# An antibody Fv against RNA polymerase III subunit rpc9

The binder covered two stretches of *Dictyostelium discoideum* DNA-directed RNA polymerase III subunit rpc9, each a helix running into a loop. This surface offered exposed backbone and several acidic side chains, alongside a lysine, an arginine and a leucine. All structures and outcomes here were model predictions, and experiments might show something different.

Target sequence: MKIIKKDKEEIITNFEVLQLLKHKRRIEEQVLLNEFVNNVIRYLETTPASKQTIESVKECKKSVTKLADTSGCKILTGEMLQILNIAPSSEVEVHLVIEDCEDRIDAKEVLKEIKNSLGEEAVIRDEDNL

Starting Fv: VH: QVQLQESGPGLVKPSETLSLTCTVSGFSVIYFHLHWVRQAPGKGLEWLGVIKADGTTEYNTPFTSRLTISVDTSKNQFSLKLSSVTAADTAVYYCARMGRGFLDHWGQGTLVTVSS VL: EIVLTQSPDFQSVTPKEKVTITCRASQSVGSDLHWYQQKPDQSPKLLIKHASQSASGIPSRFSGSGSGTDFTLTINSLEAEDAATYYCQQTKSLPLTFGQGTKLEIK

Backbone model:
């Protein structure tokens, strides 16, 4: 987890990175940088980030945070980041991204909220994100 | 194993502040919403308030002006302060944790008597 | 605020008989209603969570049912150790609220 300072670092999702890189203005003379950016975009296109939207990410954060609140717990920033970047598709995967999940929150309900917000297609993704 | 234990003075004078601490083990206070509940002698259970894992608090309406719930993450403890107490505040006070949508672990309770 | 009203307030019951305790919510709580047993000088002990799910280690004679506004705790064959006060509690919304309690005694 990164320490967030005023005017400094923020923790962003793979979706946000992908959007920033796709809209980044390119300077033709920066060949090595452009190649690096292209490689990162190519990788992110294989992750759940490629199937997400501003709206789906916002809804996922909202619904999972609400579920956690009514369950009596908080989903930490790093856990939410993992949920969005990995898009868990099974209860086992939910348990991997939420510490002590068994005591905190019902993994079946978390998975339901993920599918309802990010979509079934985004949840049934390649395992290379895990 | 999860445990919660209340501690504090058993006798408080009217108009003073009741102060209790809940010491927990087997879990970290940073993940959970932490609750206080009380029970006057011979009466039912009354929810007082919660400190949520994000540090925000919610108090039951009768207590909003008198109740403060706080957490000390370095000691893995959370606390209750109830100001301007009267005999009506004589009760057994419980701390409790919510897990998976219900109060899954309770302290043993501590009796606080308000008397001159 | 969601008010929970239990019925009856008190019941004296013969061992081995069936006991039914009801809890009515002033507005829907879905399945976010829980039942506790409290014996004298003890903290409440969870019996039933989420309306109908037994807590760990709870005898099978305890069961819960209902959803929305009307809930029931059933003790199918009362035993002497079941003499206690029973509370329903909702967790649908803050403030958390409890029913006023039902005291069971053995005849």
């Amino acid at each position: 987890m990164k320490i967030i300072k005023k005017d400094k670092e923020e923790i962003i999702t793979n979706f946000e990175v992908l959007q920033l890189l796709k809209h980044k203005r390119r300077i033709e003379e920066q060949v090595l940088l452009n190649e690096f950016v292209n490689n990162v975009i190519r990788y992110l296109e294989t992750t759940p980030a490629s199937k997400q939207t501003i709206e789906s990410v916002k809804e996922c954060k909202k619904s999972v945070t609400k579920l956690a609140d009514t369950s009596g717990c908080k989903i930490l920033t790093g856990e939410m980041l993992q949920i969005l970047n990995i898009a868990p598709s099974s209860e086992v995967e939910v348990h991997l991204v939420i510490e002590d999940c068994e005591d905190r929150i019902d993994a079946k309900e978390v998975l339901k909220e993920i599918k309802n917000s990010l979509g079934e297609e985004a949840v049934i993704r390649d395992e290379d994100n895990l | 194993q999860v445990q919660l234990q209340e501690s504090g003075p058993g006798l408080v004078k009217p108009s003073e502040t009741l102060s209790l601490t809940c010491t927990v083990s087997g879990f970290s206070v940073i993940y959970f919403h932490l609750h206080w509940v009380r029970q006057a002698p011979g009466k039912g259970l009354e929810w007082l308030g919660v400190i949520k894992a994000d540090g925000t608090t919610e108090y039951n309406t009768p207590f909003t002006s008198r109740l403060t719930i706080s957490v000390d993450t370095s000691k893995n403890q959370f606390s209750l302060k109830l100001s301007s107490v009267t005999a009506a505040d004589t009760a057994v006070y419980y701390c409790a944790r919510m897990g998976r949508g219900f109060l899954d672990h309770w302290g043993q309770g501590t009796l606080v008597t308000v008397s001159s | 605020e969601i008010v929970l009203t239990q019925s009856p307030d008190f019941q004296s019951v013969t061992p081995k008989e069936k006991v039914t305790i009801t809890c009515r919510a002033s507005q829907s709580v879905g399945s976010d209603l829980h039942w506790y047993q409290q014996k004298p000088d003890q903290s409440p002990k969870l019996l039933i969570k989420h309306a109908s799910q037994s807590a760990s280690g709870i005898p099978s004679r305890f069961s819960g049912s209902g959803s929305g506004t009307d809930f029931t705790l059933t003790i199918n064959s009362l035993e002497a150790e079941d003499a206690a006060t029973y509370y329903c509690q909702q967790t649908k919304s803050l403030p958390l609220t409890f029913g006023q309690g039902t005291k069971l005694e053995i005849k």

The prefixes H: and L: denote the binder's heavy and light chains, each numbered sequentially, and target residues have no prefix. The starting contacts all came from the heavy chain. H:Y31 and H:H33 in CDR-H1 made backbone hydrogen bonds with K74 and G72, H:K52 in CDR-H2 formed a salt bridge with D69, and H:R100 in CDR-H3 linked S71 to the stretch around R104.

## CDR-H1 and CDR-H2 beside K74 and R104

Swapping A to D at position H:53 left predicted binding about the same. The alanine had rested against K74, and aspartate kept that contact while adding a hydrogen bond to the K74 backbone. However, H:Y31 lost its backbone bond to K74 and H:H33 stopped hydrogen bonding with D69, so the gains and losses may have cancelled. The swap was not kept.

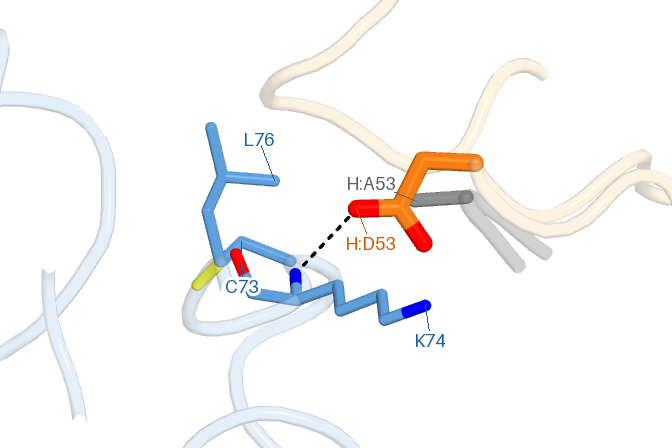
A to D at position H:53, with the old side chain in gray, the new one in orange and target residues C73, K74 and L76 in blue. Dashes in these pictures mark polar contacts in a single prediction; the discussion ignores those that don't recur across predictions.

F to Y at position H:32 gave a better predicted binder, which became the parent sequence. Phenylalanine had touched D103 and R104, whereas tyrosine lay against R104 alone. Nearby, H:R97 gained a salt bridge with D103 and H:R100 reached D106. The new hydroxyl had no steady partner in this variant, so the benefit may have come from better placement of the neighbouring charges.

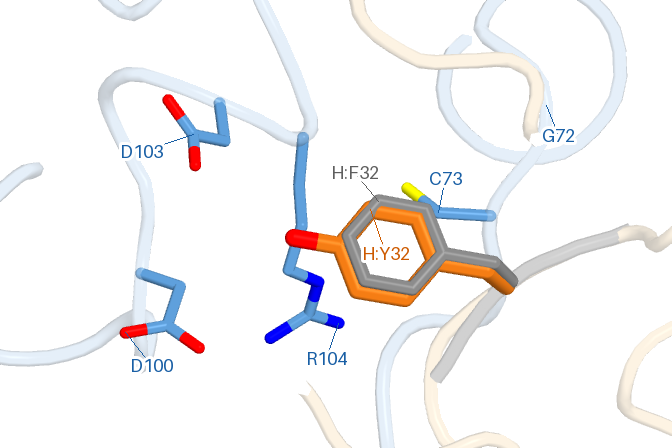
F to Y at position H:32, near D100, D103 and R104.

## CDR-H3 and its neighbours between S71 and D103

Combining D to E at position H:54 with G to L at position H:101 made little difference to expected binding. Either acid lay against K74. Leucine preserved glycine's backbone bond with S71 and added packing against T70 and S71, but CDR-H1 lost its hydrogen bonds to K74, G72 and D69, perhaps offsetting the added surface. Neither swap was carried forward.

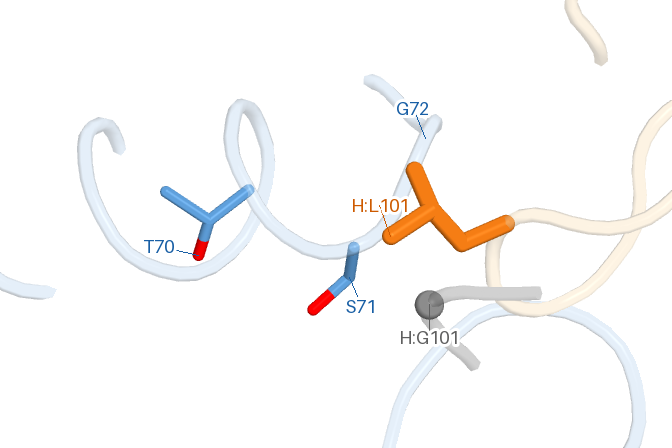
G to L at position H:101, beside T70, S71 and G72.

With Y to E at position H:31 and R to Y at position H:97, the Fv was far less likely to bind, by the model. H:Y31 had covered L76, E99 and R104, and H:R97 had paired with D103. The variant could not be placed reliably and was dropped. Adding an acid near E99 while removing a positive charge plausibly suited this acidic patch badly, although the swaps were not tested apart.

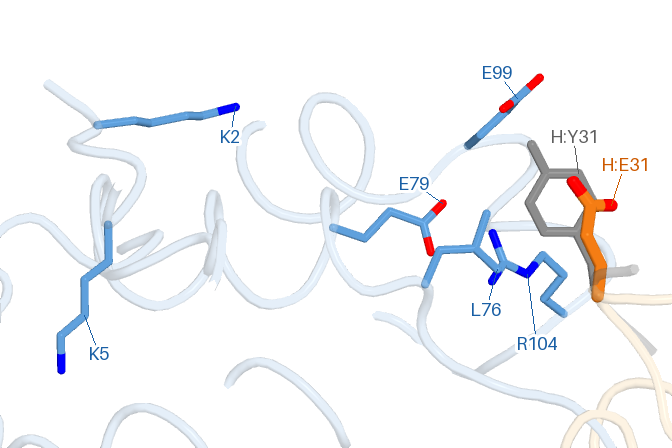
Y to E at position H:31, with L76, E79, E99 and R104.

H to I at position H:33, R to N at position H:97 and R to K at position H:100 together produced a far poorer predicted binder. No dependable binding geometry emerged, and the parent sequence stood. Isoleucine could not reproduce histidine's hydrogen bond to D69, nor asparagine the salt bridge to D103. Lysine retained the charge that had paired with D106, but lacked arginine's broad, flat end. Any of these changes could have contributed.

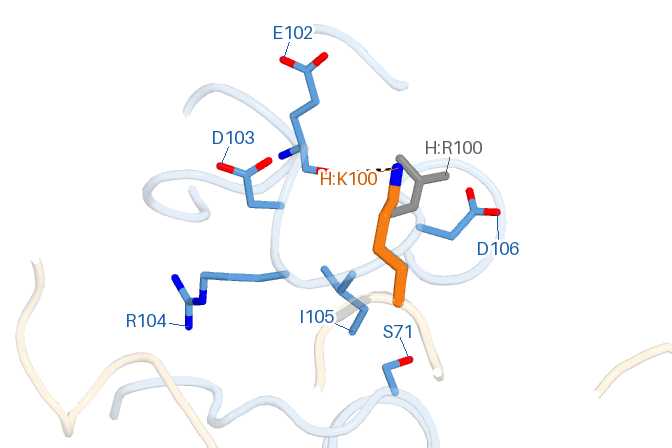
R to K at position H:100, with S71 and the stretch from E102 to D106.

A variant with Y to P at position H:31, G to Q at position H:99 and D to N at position H:104 was more likely to bind, by the model. Proline gave up E99 but retained the backbone bond with K74 and the packing against L76 and R104. Glutamine settled against D103, which glycine had only grazed. H:D104 had also brushed D103, and although asparagine made no lasting contact, removing the charge may have eased repulsion. H:Y32 gained a hydrogen bond to D103, while H:R100 lost its bonds to the S71 and E102 backbones. All three swaps entered the parent sequence, their separate contributions unknown.

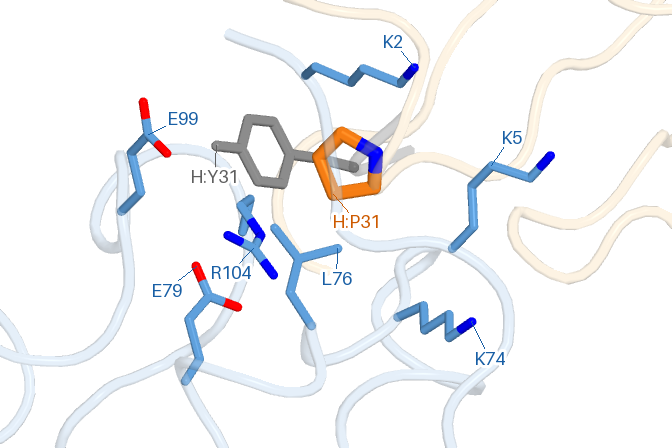
Y to P at position H:31, near K74, L76, E99 and R104.

## Around D69, the K74 loop and the E102 to D106 stretch

K to N at position H:52 was expected to hurt binding. Lysine had formed a salt bridge with D69, whereas the shorter, neutral asparagine held no consistent contact with the target. Some CDR-H1 and CDR-H3 contacts also shifted, but the lost charge pair was the simplest explanation. Lysine stayed.

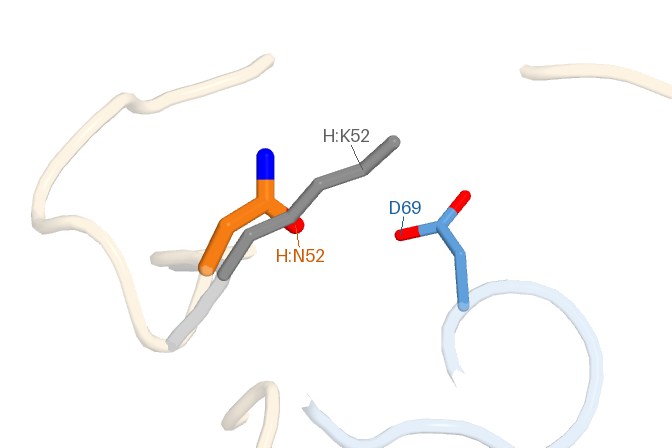
K to N at position H:52, opposite D69.

P to Y at position H:31, Y to F at position H:32 and A to D at position H:53 made a much poorer predicted binder, which was set aside. Tyrosine gained a hydrogen bond to E99, and aspartate lay against K74 as alanine had. Phenylalanine touched C73, D103 and R104 but had no hydroxyl to offer D103, and H:H33 lost its bond to D69. Those polar contacts may have been worth more than the added packing.

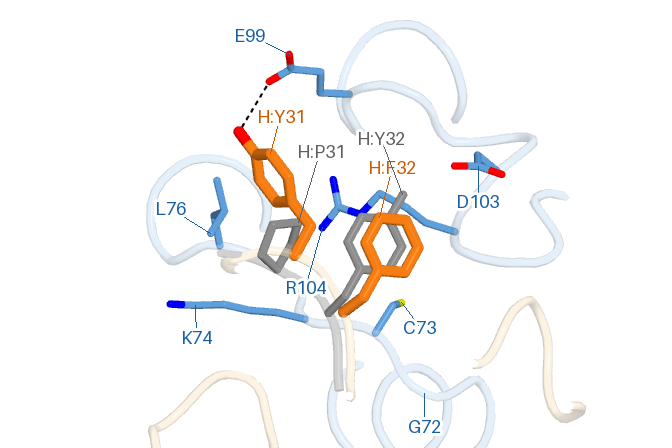
P to Y at position H:31 and Y to F at position H:32, with K74, E99, D103 and R104.

Predicted binding fell sharply with T to A at position H:57, Q to R at position H:99 and R to P at position H:100. Position H:57 had no regular contact in either form. The new arginine paired with D103 and bonded to the E102 backbone, but proline touched only R104 and I105, giving up salt bridges with E102 and D106. The bonds from H:Y32 to D103 and H:G101 to S71 also disappeared. This variant did not reveal which loss mattered, and none of its swaps was kept.

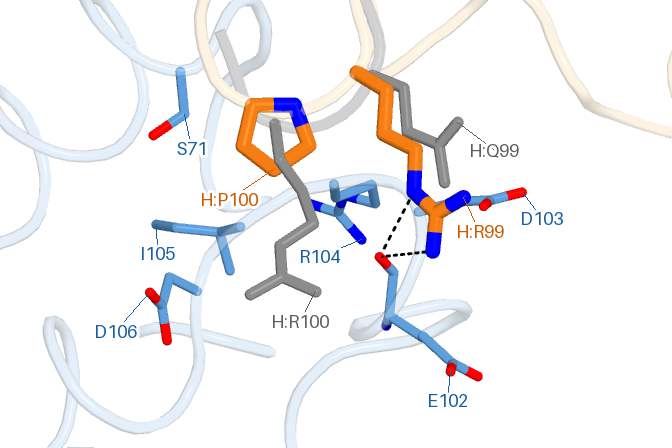
Q to R at position H:99 and R to P at position H:100, facing E102, D103, I105 and D106.

Changing H to F at position H:33 made the Fv less likely to bind, by the model. Phenylalanine kept the backbone bond with G72 and extended its packing to D69 and K74. Its ring could not hydrogen bond to D69, however, and the H:K52 salt bridge to that acid was lost too. D69 appeared to need polar partners more than nonpolar cover, and histidine was retained.

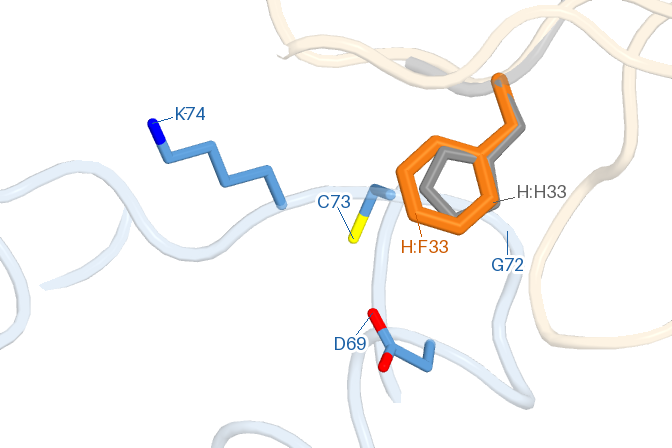
H to F at position H:33, among D69, G72, C73 and K74.

Together, P to Y at position H:31, A to D at position H:53 and R to P at position H:100 were expected to hurt greatly. The original residues had engaged K74, L76 and the stretch from E102 to D106, but the variant yielded no trustworthy complex to compare, and it was discarded. The first two swaps had also shared an earlier steep decline, which cast suspicion on them without isolating either.

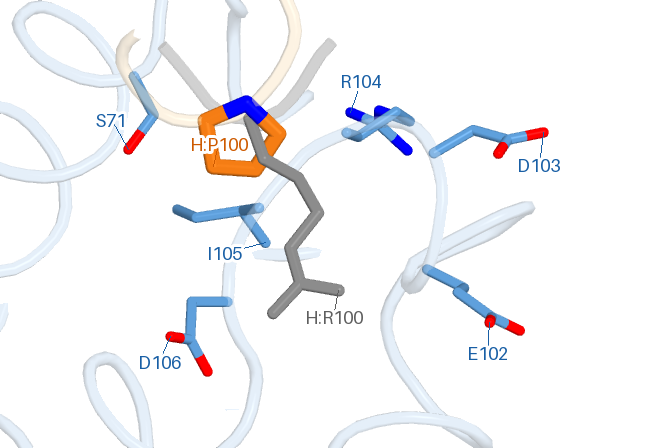
R to P at position H:100 within the triple swap, near S71, D103, R104 and I105.

On its own, R to P at position H:100 was about neutral for predicted binding and was not adopted. Proline lay against D103, R104 and I105 without arginine's salt bridges, and H:Y32 lost its bond to D103. New hydrogen bonds from H:H33 to the D69 backbone and from the H:A53 backbone to K74 may have compensated. Losing this arginine was therefore not enough to explain the poor variants that had included the swap.

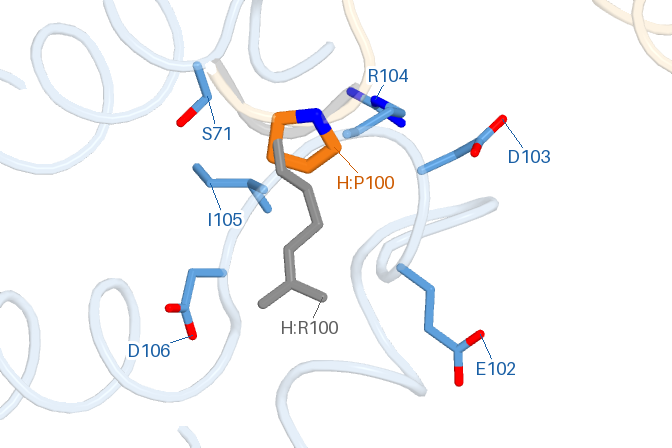
R to P at position H:100 alone, with S71 and E102 through D106.

The variant carrying A to Q at position H:53 and M to T at position H:98 was a far poorer predicted binder. Both positions kept their packing and gained hydrogen bonds, glutamine to K74 and threonine to the G72 backbone. Meanwhile H:P31 left L76, and H:Y32 and H:H33 lost their bonds to D103 and D69. The local gains seemed to come at the expense of CDR-H1's fit, and the parent sequence was unchanged.

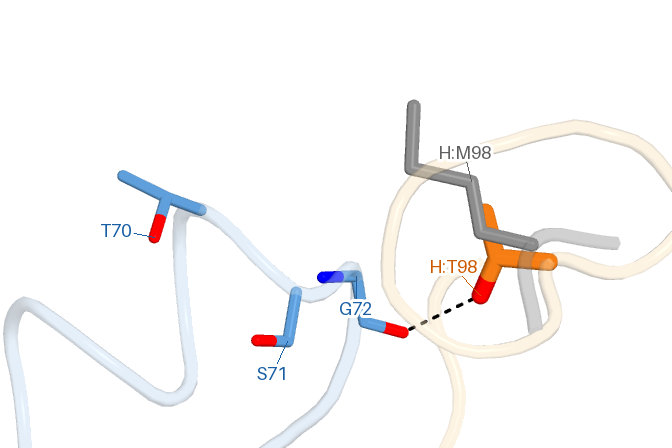
M to T at position H:98, next to T70, S71 and G72.

P to W at position H:31 with G to Q at position H:101 left the Fv much less likely to bind, by the model. Both backbone bonds survived, while tryptophan extended to E99 and D100 and glutamine reached T70. However, H:Y32 switched its hydrogen bond from D103 to D100, and H:M98 came away from G72. The extra bulk may have displaced these neighbours, and both swaps were dropped.

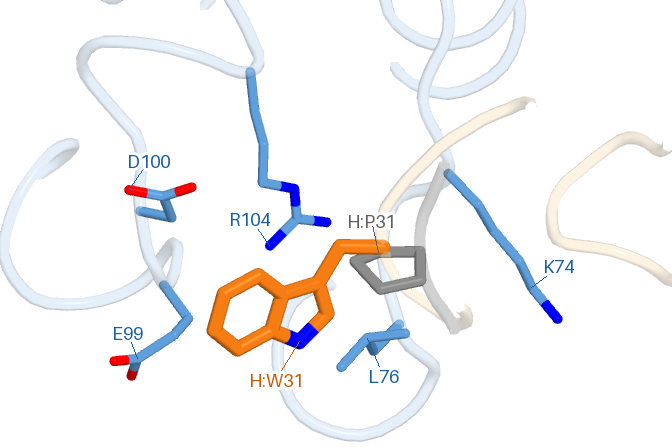
P to W at position H:31, with K74, L76, E99, D100 and R104.

Q to Y at position H:99 and R to H at position H:100 were together expected to help, and both joined the parent sequence. Where glutamine had touched only D103, tyrosine covered E102 and D103 and hydrogen bonded to E102. Histidine gave up arginine's salt bridges but bonded to the E102 backbone and stayed against I105 and D106. Rings able both to pack and to donate hydrogen bonds apparently suited this stretch, though neither swap could be credited alone.

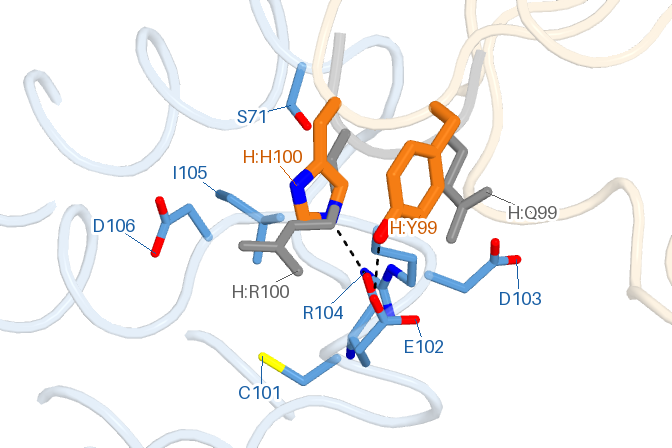
Q to Y at position H:99 and R to H at position H:100, along E102, D103, I105 and D106.

Pairing H to P at position H:33 with Y to R at position H:99 gave a far poorer predicted binder, with no reliable placement on the target. Proline lacked both the side chain that had bonded to D69 and a backbone NH, which may have been needed for pairing with G72. Arginine replaced the ring lying over E102 and D103. Neither swap was retained.

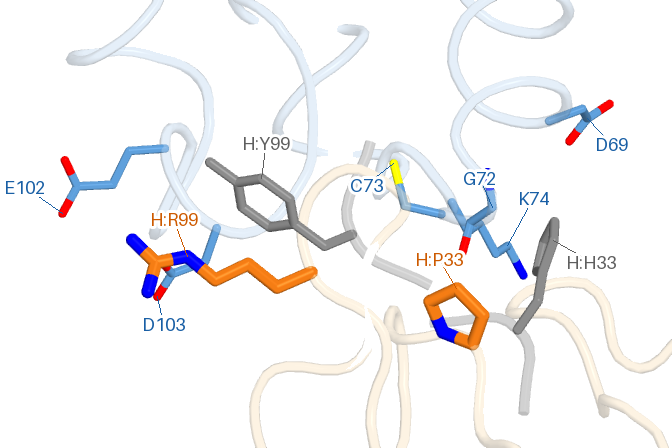
H to P at position H:33 and Y to R at position H:99, with D69, G72, E102 and D103.

K to Y at position H:52 and D to W at position H:54 were expected to hurt severely and were not kept. Lysine had paired with D69, while aspartate had only skimmed K74. The modelled complex was too uncertain to show new contacts, so the lost charge pair and crowding in CDR-H2 remained only plausible causes.

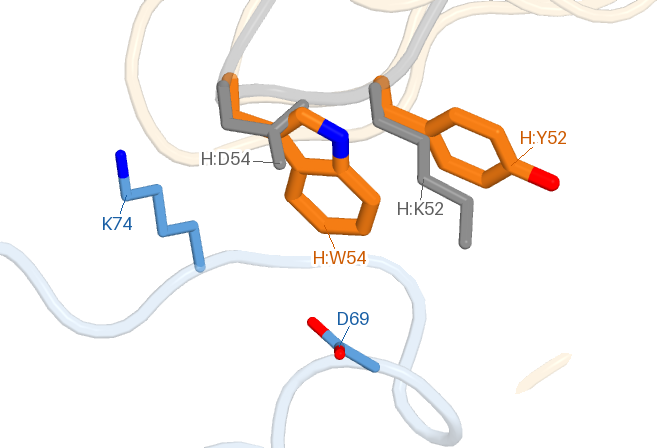
K to Y at position H:52 and D to W at position H:54, near D69 and K74.

## The whole interface

The best design carried H:P31, H:Y32, H:Y99, H:H100 and H:N104, and was a far better predicted binder than the starting Fv.

Final Fv: VH: QVQLQESGPGLVKPSETLSLTCTVSGFSVIPYHLHWVRQAPGKGLEWLGVIKADGTTEYNTPFTSRLTISVDTSKNQFSLKLSSVTAADTAVYYCARMYHGFLNHWGQGTLVTVSS VL: EIVLTQSPDFQSVTPKEKVTITCRASQSVGSDLHWYQQKPDQSPKLLIKHASQSASGIPSRFSGSGSGTDFTLTINSLEAEDAATYYCQQTKSLPLTFGQGTKLEIK

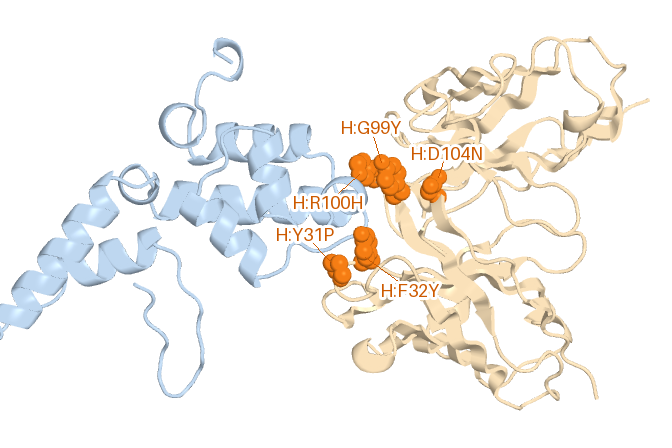
The final complex, with the target in pale blue, the binder in pale orange and side chains that differ from the start as orange spheres.

The predictions favored polar partners for the target's acids: H:H33 and a positively charged H:K52 for D69, and H:Y32 and H:R97 for D103. Single swaps supported the choices at H:32, H:33 and H:52, whereas H:R97 was changed only in combinations. Backbone bonds from H:P31, H:H33 and H:G101 held K74, G72 and S71, with H:A53 and H:M98 packing alongside. From E102 to D106, the model preferred polar rings at H:99 and H:100, and did not require salt bridges from H:100.

The predictions argued against depriving D69 of either partner, and against the combinations that put a large ring back at H:31 or crowded CDR-H2 with aromatics. They favored preserving the existing polar network over simply adding contacts, since local gains often came with losses elsewhere in the interface.